# Shaping a helical minibinder against a bacterial sulfurtransferase

The starting design was a 94-residue minibinder that laid its first two helices against a bacterial sulfurtransferase, covering a patch of helices and neighbouring loops. Every structure and binding outcome here came from computation, and none from experiment.

The target sequence: MDVIETDAEGYLRDLSQWSRDVAKRIARDAGVTLGPDHWRLIGVVRDFYGETGVSPAMRPLVKLARERLGDEFGSSIALMRLFPGNPAKLVAKVGGLPRPTNCL

The starting binder: SPDINFAKWSMDDLIELYDALFEKAESAPGEQKRFLDAVMDGIEAAWDEGNGGAMEEFLKKLGISPEDVYNFAKKHSPELLEVLEKIVERKKAQ

Here is the predicted structure of the unmutated complex.
């Protein structure tokens, strides 16, 4: 199945359709080429979603990245270098996850 | 007090302020944390809308002025004050 259905903001309509190839396609549409550090952060956010049922908003994301990946990931500037604009939204889109909430 | 107009600040300026606010909020007592969270929410609005005017509009609804942010930093956080003053000085040089 080559067709990827996203909503108007770019989130996957069916989260079970996610794959690493889907992630690369979503990232490319946002002007991002996925490297090792991107995949580390995507993995952390996907694991967090599996544990909690939510995608982290910006402040929880900074804390999570620092805690799981170290201080060099634990700032808004570090996250924006990987996922420009709104990192919490973009990493959730690329990771095949629902839009972030302010619930954490 | 310096003349601060967040609507004129670049996204890079706001990112730098955001990280400083975040670090202070990690250790701040409840009322201080609520203030810092509100300012960070304003910066997040600027990111979503792509303009600093959204930050100013958000903070105005809460009764928070740029002078309030400066006065908070002056009273409670030399680290935050240093960041604010660095950005203000940088913008004067332009």
């Amino acid at each position: 199945m080559d067709v990827i259905e996203t909503d108007a903001e770019g989130y996957l309509r069916d989260l079970s359709q996610w794959s690493r190839d889907v992630a690369k396609r979503i990232a490319r549409d946002a002007g991002v080429t996925l490297g090792p550090d991107h995949w580390r952060l995507i993995g952390v956010v996907r694991d967090f979603y599996g544990e909690t049922g939510v995608s982290p908003a910006m402040r929880p994301l900074v804390k999570l990245a620092r805690e799981r990946l170290g201080d060099e990931f634990g700032s808004s500037i570090a996250l924006m270098r990987l996922f420009p604009g709104n990192p919490a939204k973009l990493v959730a889109k690329v990771g095949g996850l629902p839009r972030p909430t302010n619930c954490l | 007090s310096p003349d601060i107009n967040f609507a004129k600040w670049s996204m890079d300026d706001l990112i730098e302020l955001y990280d400083a606010l975040f670090e202070k909020a990690e250790s701040a007592p409840g009322e201080q944390k609520r203030f810092l969270d509100a300012v960070m929410d304003g910066i997040e609005a600027a990111w979503d809308e792509g303009n600093g005017g959204a930050m100013e509009e958000f903070l105005k609804k809460l009764g928070i002025s740029p002078e309030d942010v400066y006065n908070f930093a002056k009273k409670h956080s030399p680290e935050l004050l240093e960041v604010l003053e660095k950005i203000v000085e940088r913008k004067k040089a332009q």

On binder helix 1, Ile15, Tyr18 and Asp19 gathered around target Ser76, while Phe22, Glu23 and Glu26 met the target helix carrying Arg59, Val62, Lys63 and Arg66. On helix 2, Asp37, Met40, Asp41 and Glu44 surrounded target Arg59. Further along, binder Trp47 rested against target Met58 and Met80, and binder Asp48 reached target Asn86 and Lys89.

Each new design was made by mutating the best binder so far, called the working design.

## Design 1: D19N, F22L and D41Y

Binder Asp19 hydrogen-bonded to target Ser76 and to the backbone of Ser76 and Ile77. Binder Phe22 lay against target Arg59, Val62 and Lys63, and binder Asp41 formed a salt bridge with that arginine. The mutations neutralized both acids and replaced the ring with leucine.

The combination was predicted to be severely damaging and was dropped. No reliable binding arrangement emerged. Asparagine probably accepts backbone hydrogen bonds less well than a charged carboxylate, but the smaller leucine or the lost charge at position 41 could have mattered as much.

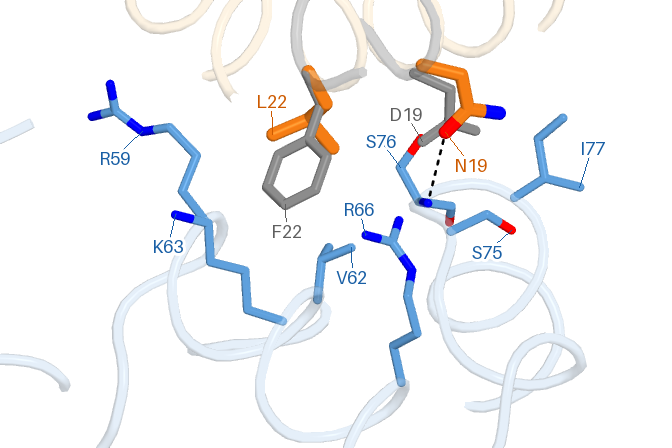
D19N and F22L near target Arg59, Val62, Lys63, Ser76 and Ile77, with old side chains in gray, new ones in orange and target residues in blue. Each close-up shows one of several predicted models, with close polar atoms joined by dashes; the discussion ignores those that don't recur across predictions.

## Design 2: I15L, D19M and W47S

Binder Ile15, which touched target Ser76, Ile77 and Met80, became leucine. The hydrogen-bonding Asp19 became methionine, and Trp47, which covered target Met58 and Met80, became serine.

This was expected to be a far weaker binder, so the starting design stayed. Its placement on the target was uncertain. Losing a polar anchor and a broad hydrophobic surface together may have loosened both helices, though no single mutation could be blamed.

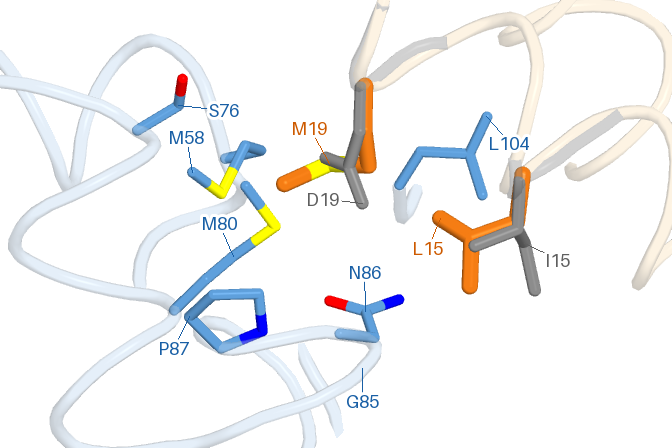
D19M and I15L, with the old binder overlaid on the new pose and target residues including Met58, Ser76 and Met80.

## Design 3: Y18D

Binder Tyr18 leaned on target Ser76. Aspartate replaced its aromatic ring with a short, charged side chain.

This mutation alone was expected to hurt badly, and it was discarded. The model found no convincing way to seat the binder. A likely explanation is that position 18 needed bulk, and that a carboxylate was costly to shield from water there.

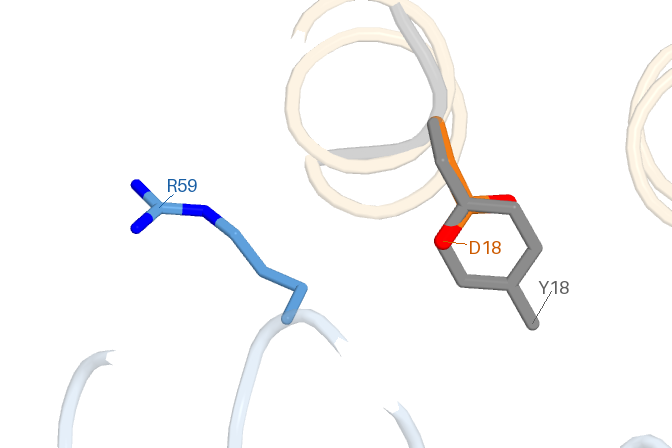
Y18D and target Arg59, with the old binder superimposed on the new pose.

## Design 4: Y18W, D37E and E85K

Binder Tyr18, beside target Ser76, now became tryptophan. Binder Asp37, which held target Arg59 through a salt bridge and a backbone hydrogen bond, was lengthened to glutamate. Glu85, on binder helix 5 with no lasting target contact, became lysine.

The trio was predicted to be advantageous and became the working design. Trp18 reached target Met58, Arg59 and Val62 as well as Ser76. Glu37 rested against Arg59 without the earlier polar bonds, and Lys85 stayed clear of the interface. Binder Trp47 also gained contacts with target Asn86 and Pro87, plus a hydrogen bond to the Gly85 backbone. Fuller packing by the larger ring at position 18 was a plausible cause, but that mutation was never tested alone.

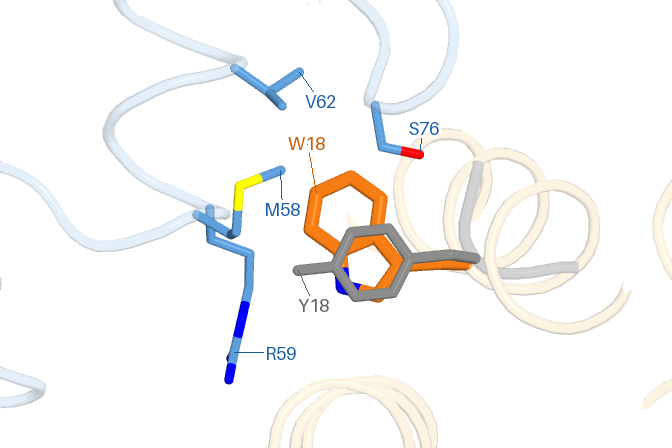
Y18W among target Met58, Arg59, Val62 and Ser76.

## Design 5: W47F

Binder Trp47 now touched target Met58, Ser76, Asn86 and Pro87 and hydrogen-bonded to the Gly85 backbone. Phenylalanine offered a smaller ring with no hydrogen-bond donor.

The result was expected to be a stronger binder, and W47F was carried forward. Phe47 sat against target Met58, Met80 and Asn86, while binder Glu44 traded its salt bridge with target Arg59 for contact with Met58. Flexible methionines fit well around aromatic rings, and that fit may have outweighed the lost polar bonds.

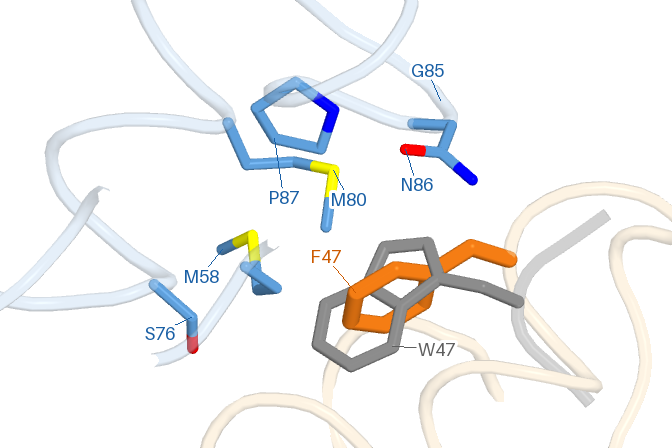
W47F with target Met58, Ser76, Met80, Gly85, Asn86 and Pro87.

## Design 6: M40F

Binder Met40 lay along target Arg59. Here its flexible chain became a rigid ring.

The swap was expected to hurt and was not kept. Phe40 still touched Arg59, but binder Glu37 lost its packing against that arginine, and binder Phe47 lost target Met58. The ring may have crowded a space to which methionine could mould itself.

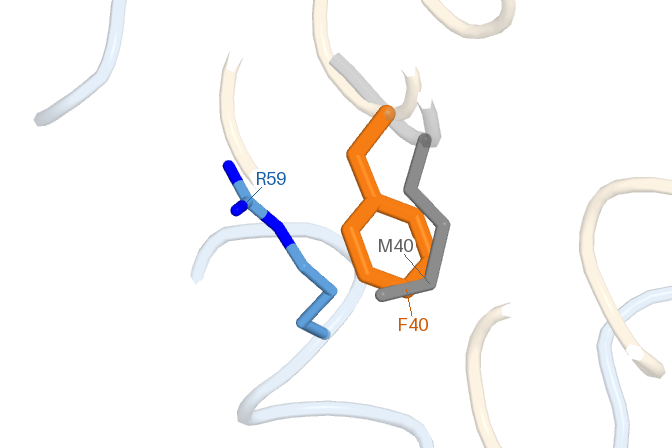
M40F beside target Arg59.

## Design 7: S27T

Ser27, on binder helix 1, had no persistent contact with the target. Threonine added a methyl group.

The mutation was predicted to be tolerated without a real gain, leaving the working design unchanged. Thr27 found no regular partner either, which probably explained the indifference.

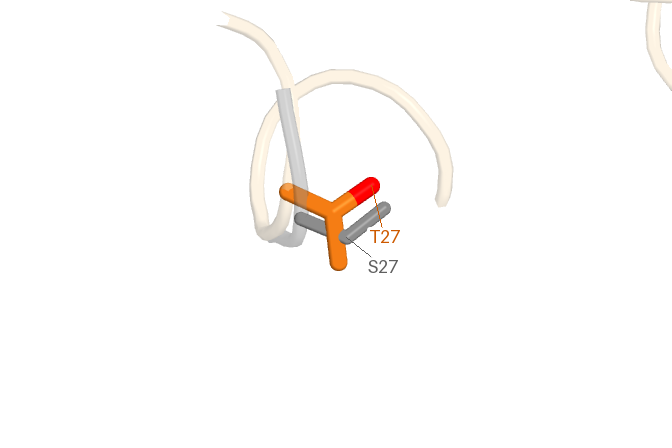
S27T, with no target residue near enough to be drawn.

## Design 8: E23Q

Binder Glu23 formed a salt bridge with target Arg66. Glutamine kept its length but removed its charge.

Predicted binding was about the same, and Glu23 stayed. Gln23 let go of the target, while binder Glu26 picked up a salt bridge with Arg66. The acid one helical turn away seemed able to cover the loss.

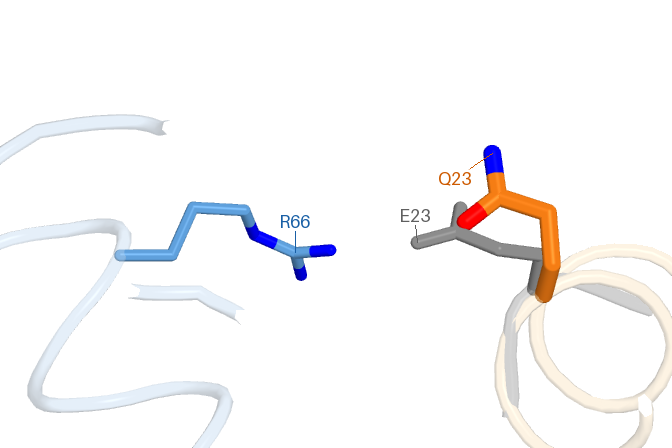
E23Q and target Arg66.

## Design 9: F22Y, E23W and D48W

Binder Phe22, against target Arg59, Val62 and Lys63, gained a hydroxyl. Tryptophans replaced binder Glu23, the partner of target Arg66, and binder Asp48, which bonded to target Asn86 and Lys89.

Together these were expected to hurt greatly, and none was retained. The modelled complex was too uncertain to read contacts from. Adding bulk while removing acids opposite a positively charged surface could have spoiled both shape and charge matching.

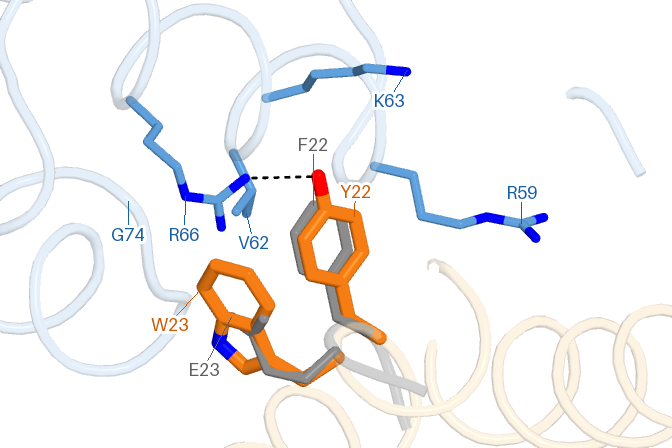
F22Y and E23W with target Arg59, Val62, Lys63, Arg66 and Gly74.

## Design 10: E26A

In the working design, binder Glu26 made a salt bridge with target Lys63. Alanine trimmed its side chain to a methyl group.

This was predicted to be neutral and was not adopted. Ala26 made no lasting target contact, suggesting that the bridge had been worth little, as is common when water competes for exposed charges.

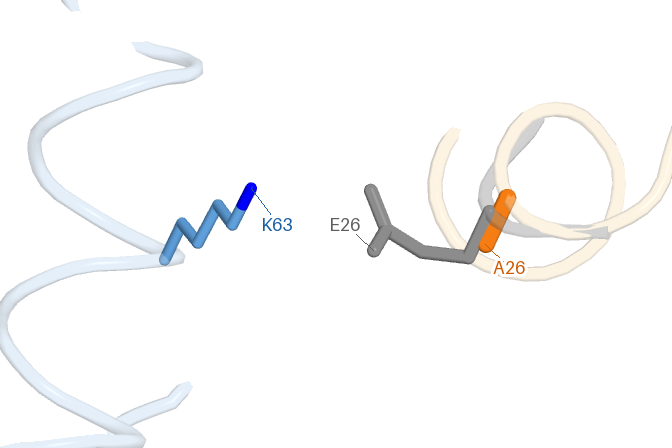
E26A and target Lys63.

## Design 11: E44F

Binder Glu44 rested on target Met58. Phenylalanine put a hydrophobic ring in place of the acid.

A much weaker binder was predicted, so the glutamate remained. With no dependable pose, the contacts could not explain why. The ring may have been too bulky, or the negative charge near target Arg59 may have mattered even without a direct salt bridge.

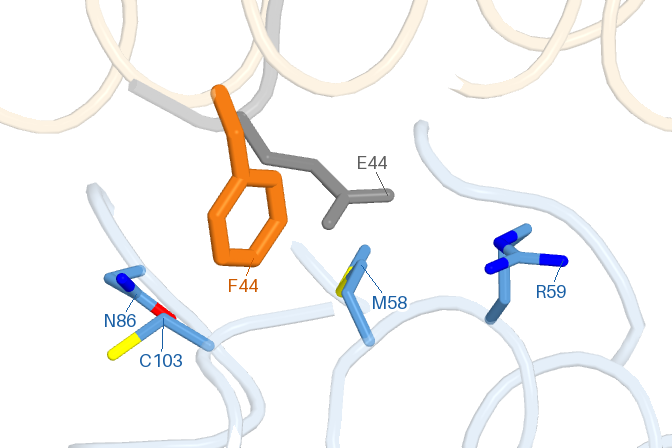
E44F with target Met58, Arg59, Asn86 and Cys103.

## Design 12: M40N

Binder Met40, alongside target Arg59, was changed to the shorter, polar asparagine.

The mutation was predicted to be highly damaging and was rejected. Asn40 only grazed the arginine. Taken with M40F, this suggested that the position needed a side chain long and greasy enough to cover the arginine's stem, yet flexible enough to fit around it.

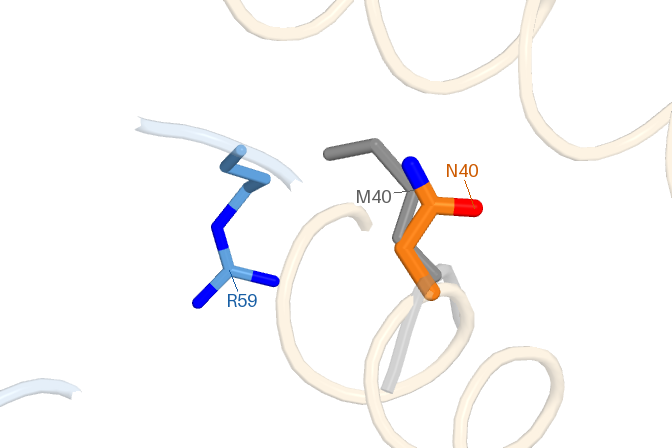
M40N beside target Arg59.

## Design 13: I15A

Binder Ile15 touched target Ser76, Ile77 and Met80 and made a backbone hydrogen bond to Ser76. Alanine removed most of its side chain.

The change was expected to help, and it joined the working design. Ala15 kept the hydrogen bond and still met Ile77 and Met80, although its packing on Ser76 went, as did binder Phe47's contact with target Met58. These contacts did not explain the gain. Alanine's strong preference for helices, or relief of crowding, might have.

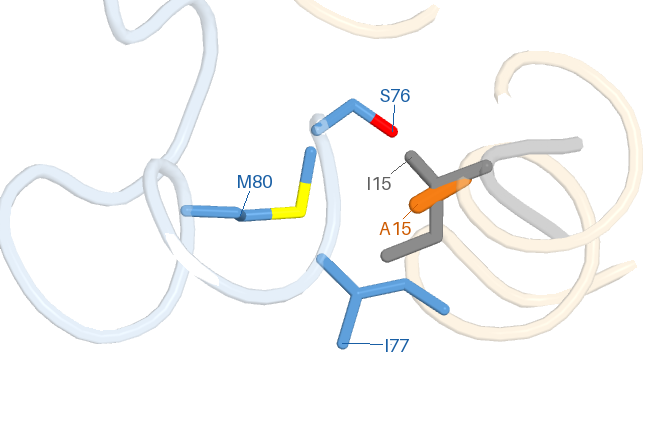
I15A with target Ser76, Ile77 and Met80.

## Design 14: G53A

Gly53, in binder helix 3, had no regular partner on the target. It became alanine.

This was expected neither to help nor to hurt, and glycine was kept. Ala53 remained outside the interface, probably why it mattered so little, although binder Ala15 gained packing against target Ser76.

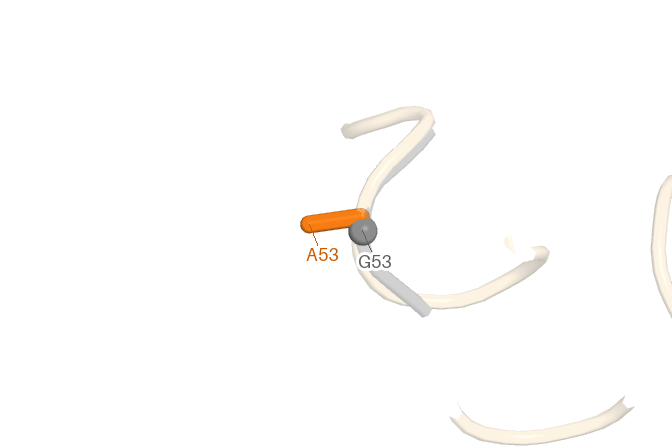
G53A, with no target residue within drawing range.

## Design 15: M11F, A15I and E37D

Binder Met11, which only brushed target Met80, became phenylalanine. Two binder positions reverted to their starting residues: Ala15, beside target Ser76, Ile77 and Met80, and Glu37, which by now both touched target Arg59 and formed a salt bridge with it.

The set was predicted to be very damaging and was set aside. Yet Phe11 reached target Met80 and Gly85, Ile15 kept alanine's contacts, Asp37 added a backbone hydrogen bond to Arg59, and binder Glu44 regained its bridge to that arginine. Nothing in these contacts accounted for the drop. Undoing I15A probably contributed, but the other mutations' shares were unknown.

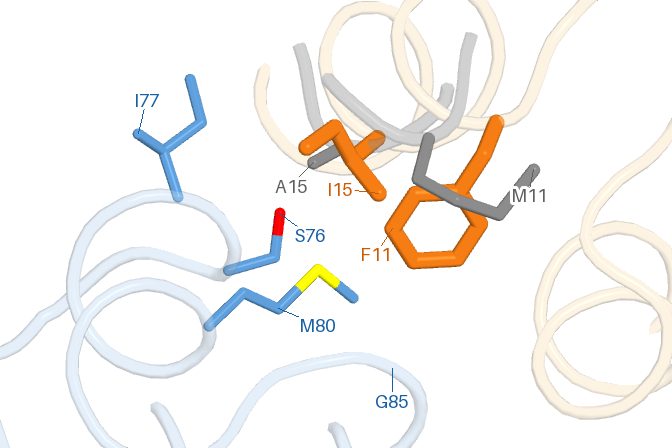
A15I and M11F with target Ser76, Ile77, Met80 and Gly85.

## Design 16: D12Y, E16W and W18K

Binder Asp12 and Glu16, which skimmed target Met80 and Ile77 respectively, became aromatic. Binder Trp18, spanning target Met58, Arg59, Val62 and Ser76, became lysine.

A far weaker binder was expected, and the working design stood. No trustworthy pose was found. As with Y18D, a charge had replaced the ring at position 18, this time one that target Arg59 could repel, though the two new aromatics may also have interfered.

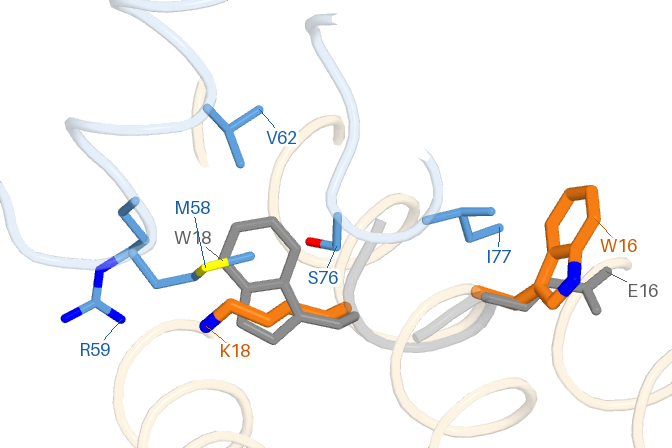
W18K and E16W with target Met58, Arg59, Val62, Ser76 and Ile77.

## What this target wants from a binder

The best overall was design 13, carrying I15A, Y18W, D37E, W47F and E85K. It was expected to be a far stronger binder than the start, and its interface was modelled with confidence.

Its sequence: SPDINFAKWSMDDLAELWDALFEKAESAPGEQKRFLEAVMDGIEAAFDEGNGGAMEEFLKKLGISPEDVYNFAKKHSPELLEVLKKIVERKKAQ

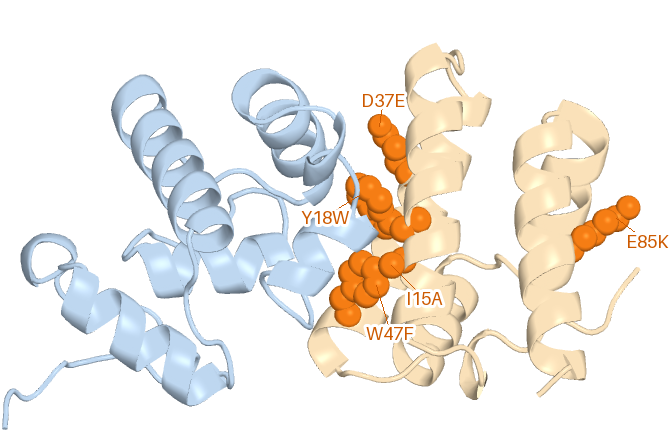
The whole final complex, with the target in pale blue, the binder in pale orange and side chains that differ from the start as orange spheres.

On binder helix 1, the predictions favored a large aromatic at position 18, reaching from target Ser76 to Met58, Arg59 and Val62, and a small alanine at 15 against target Ile77 and Met80. The best design also kept Asp19 bonded to target Ser76 and Ile77, and Phe22 over target Val62, though both were only ever mutated alongside other positions.

On helix 2, they favored a flexible methionine at 40 against target Arg59, flanked by acids at 37 and 41, with glutamate at 44. Phenylalanine was preferred to tryptophan at 47, by target Met80 and Asn86, and binder Asp48 remained paired with target Lys89.

The salt bridges from binder positions 23 and 26 appeared dispensable one at a time, and small changes at 27 and 53 made little difference. The predictions argued against a charge at 18, a rigid ring or short polar residue at 40, and phenylalanine at 44. Extra contacts alone did not ensure better predicted binding.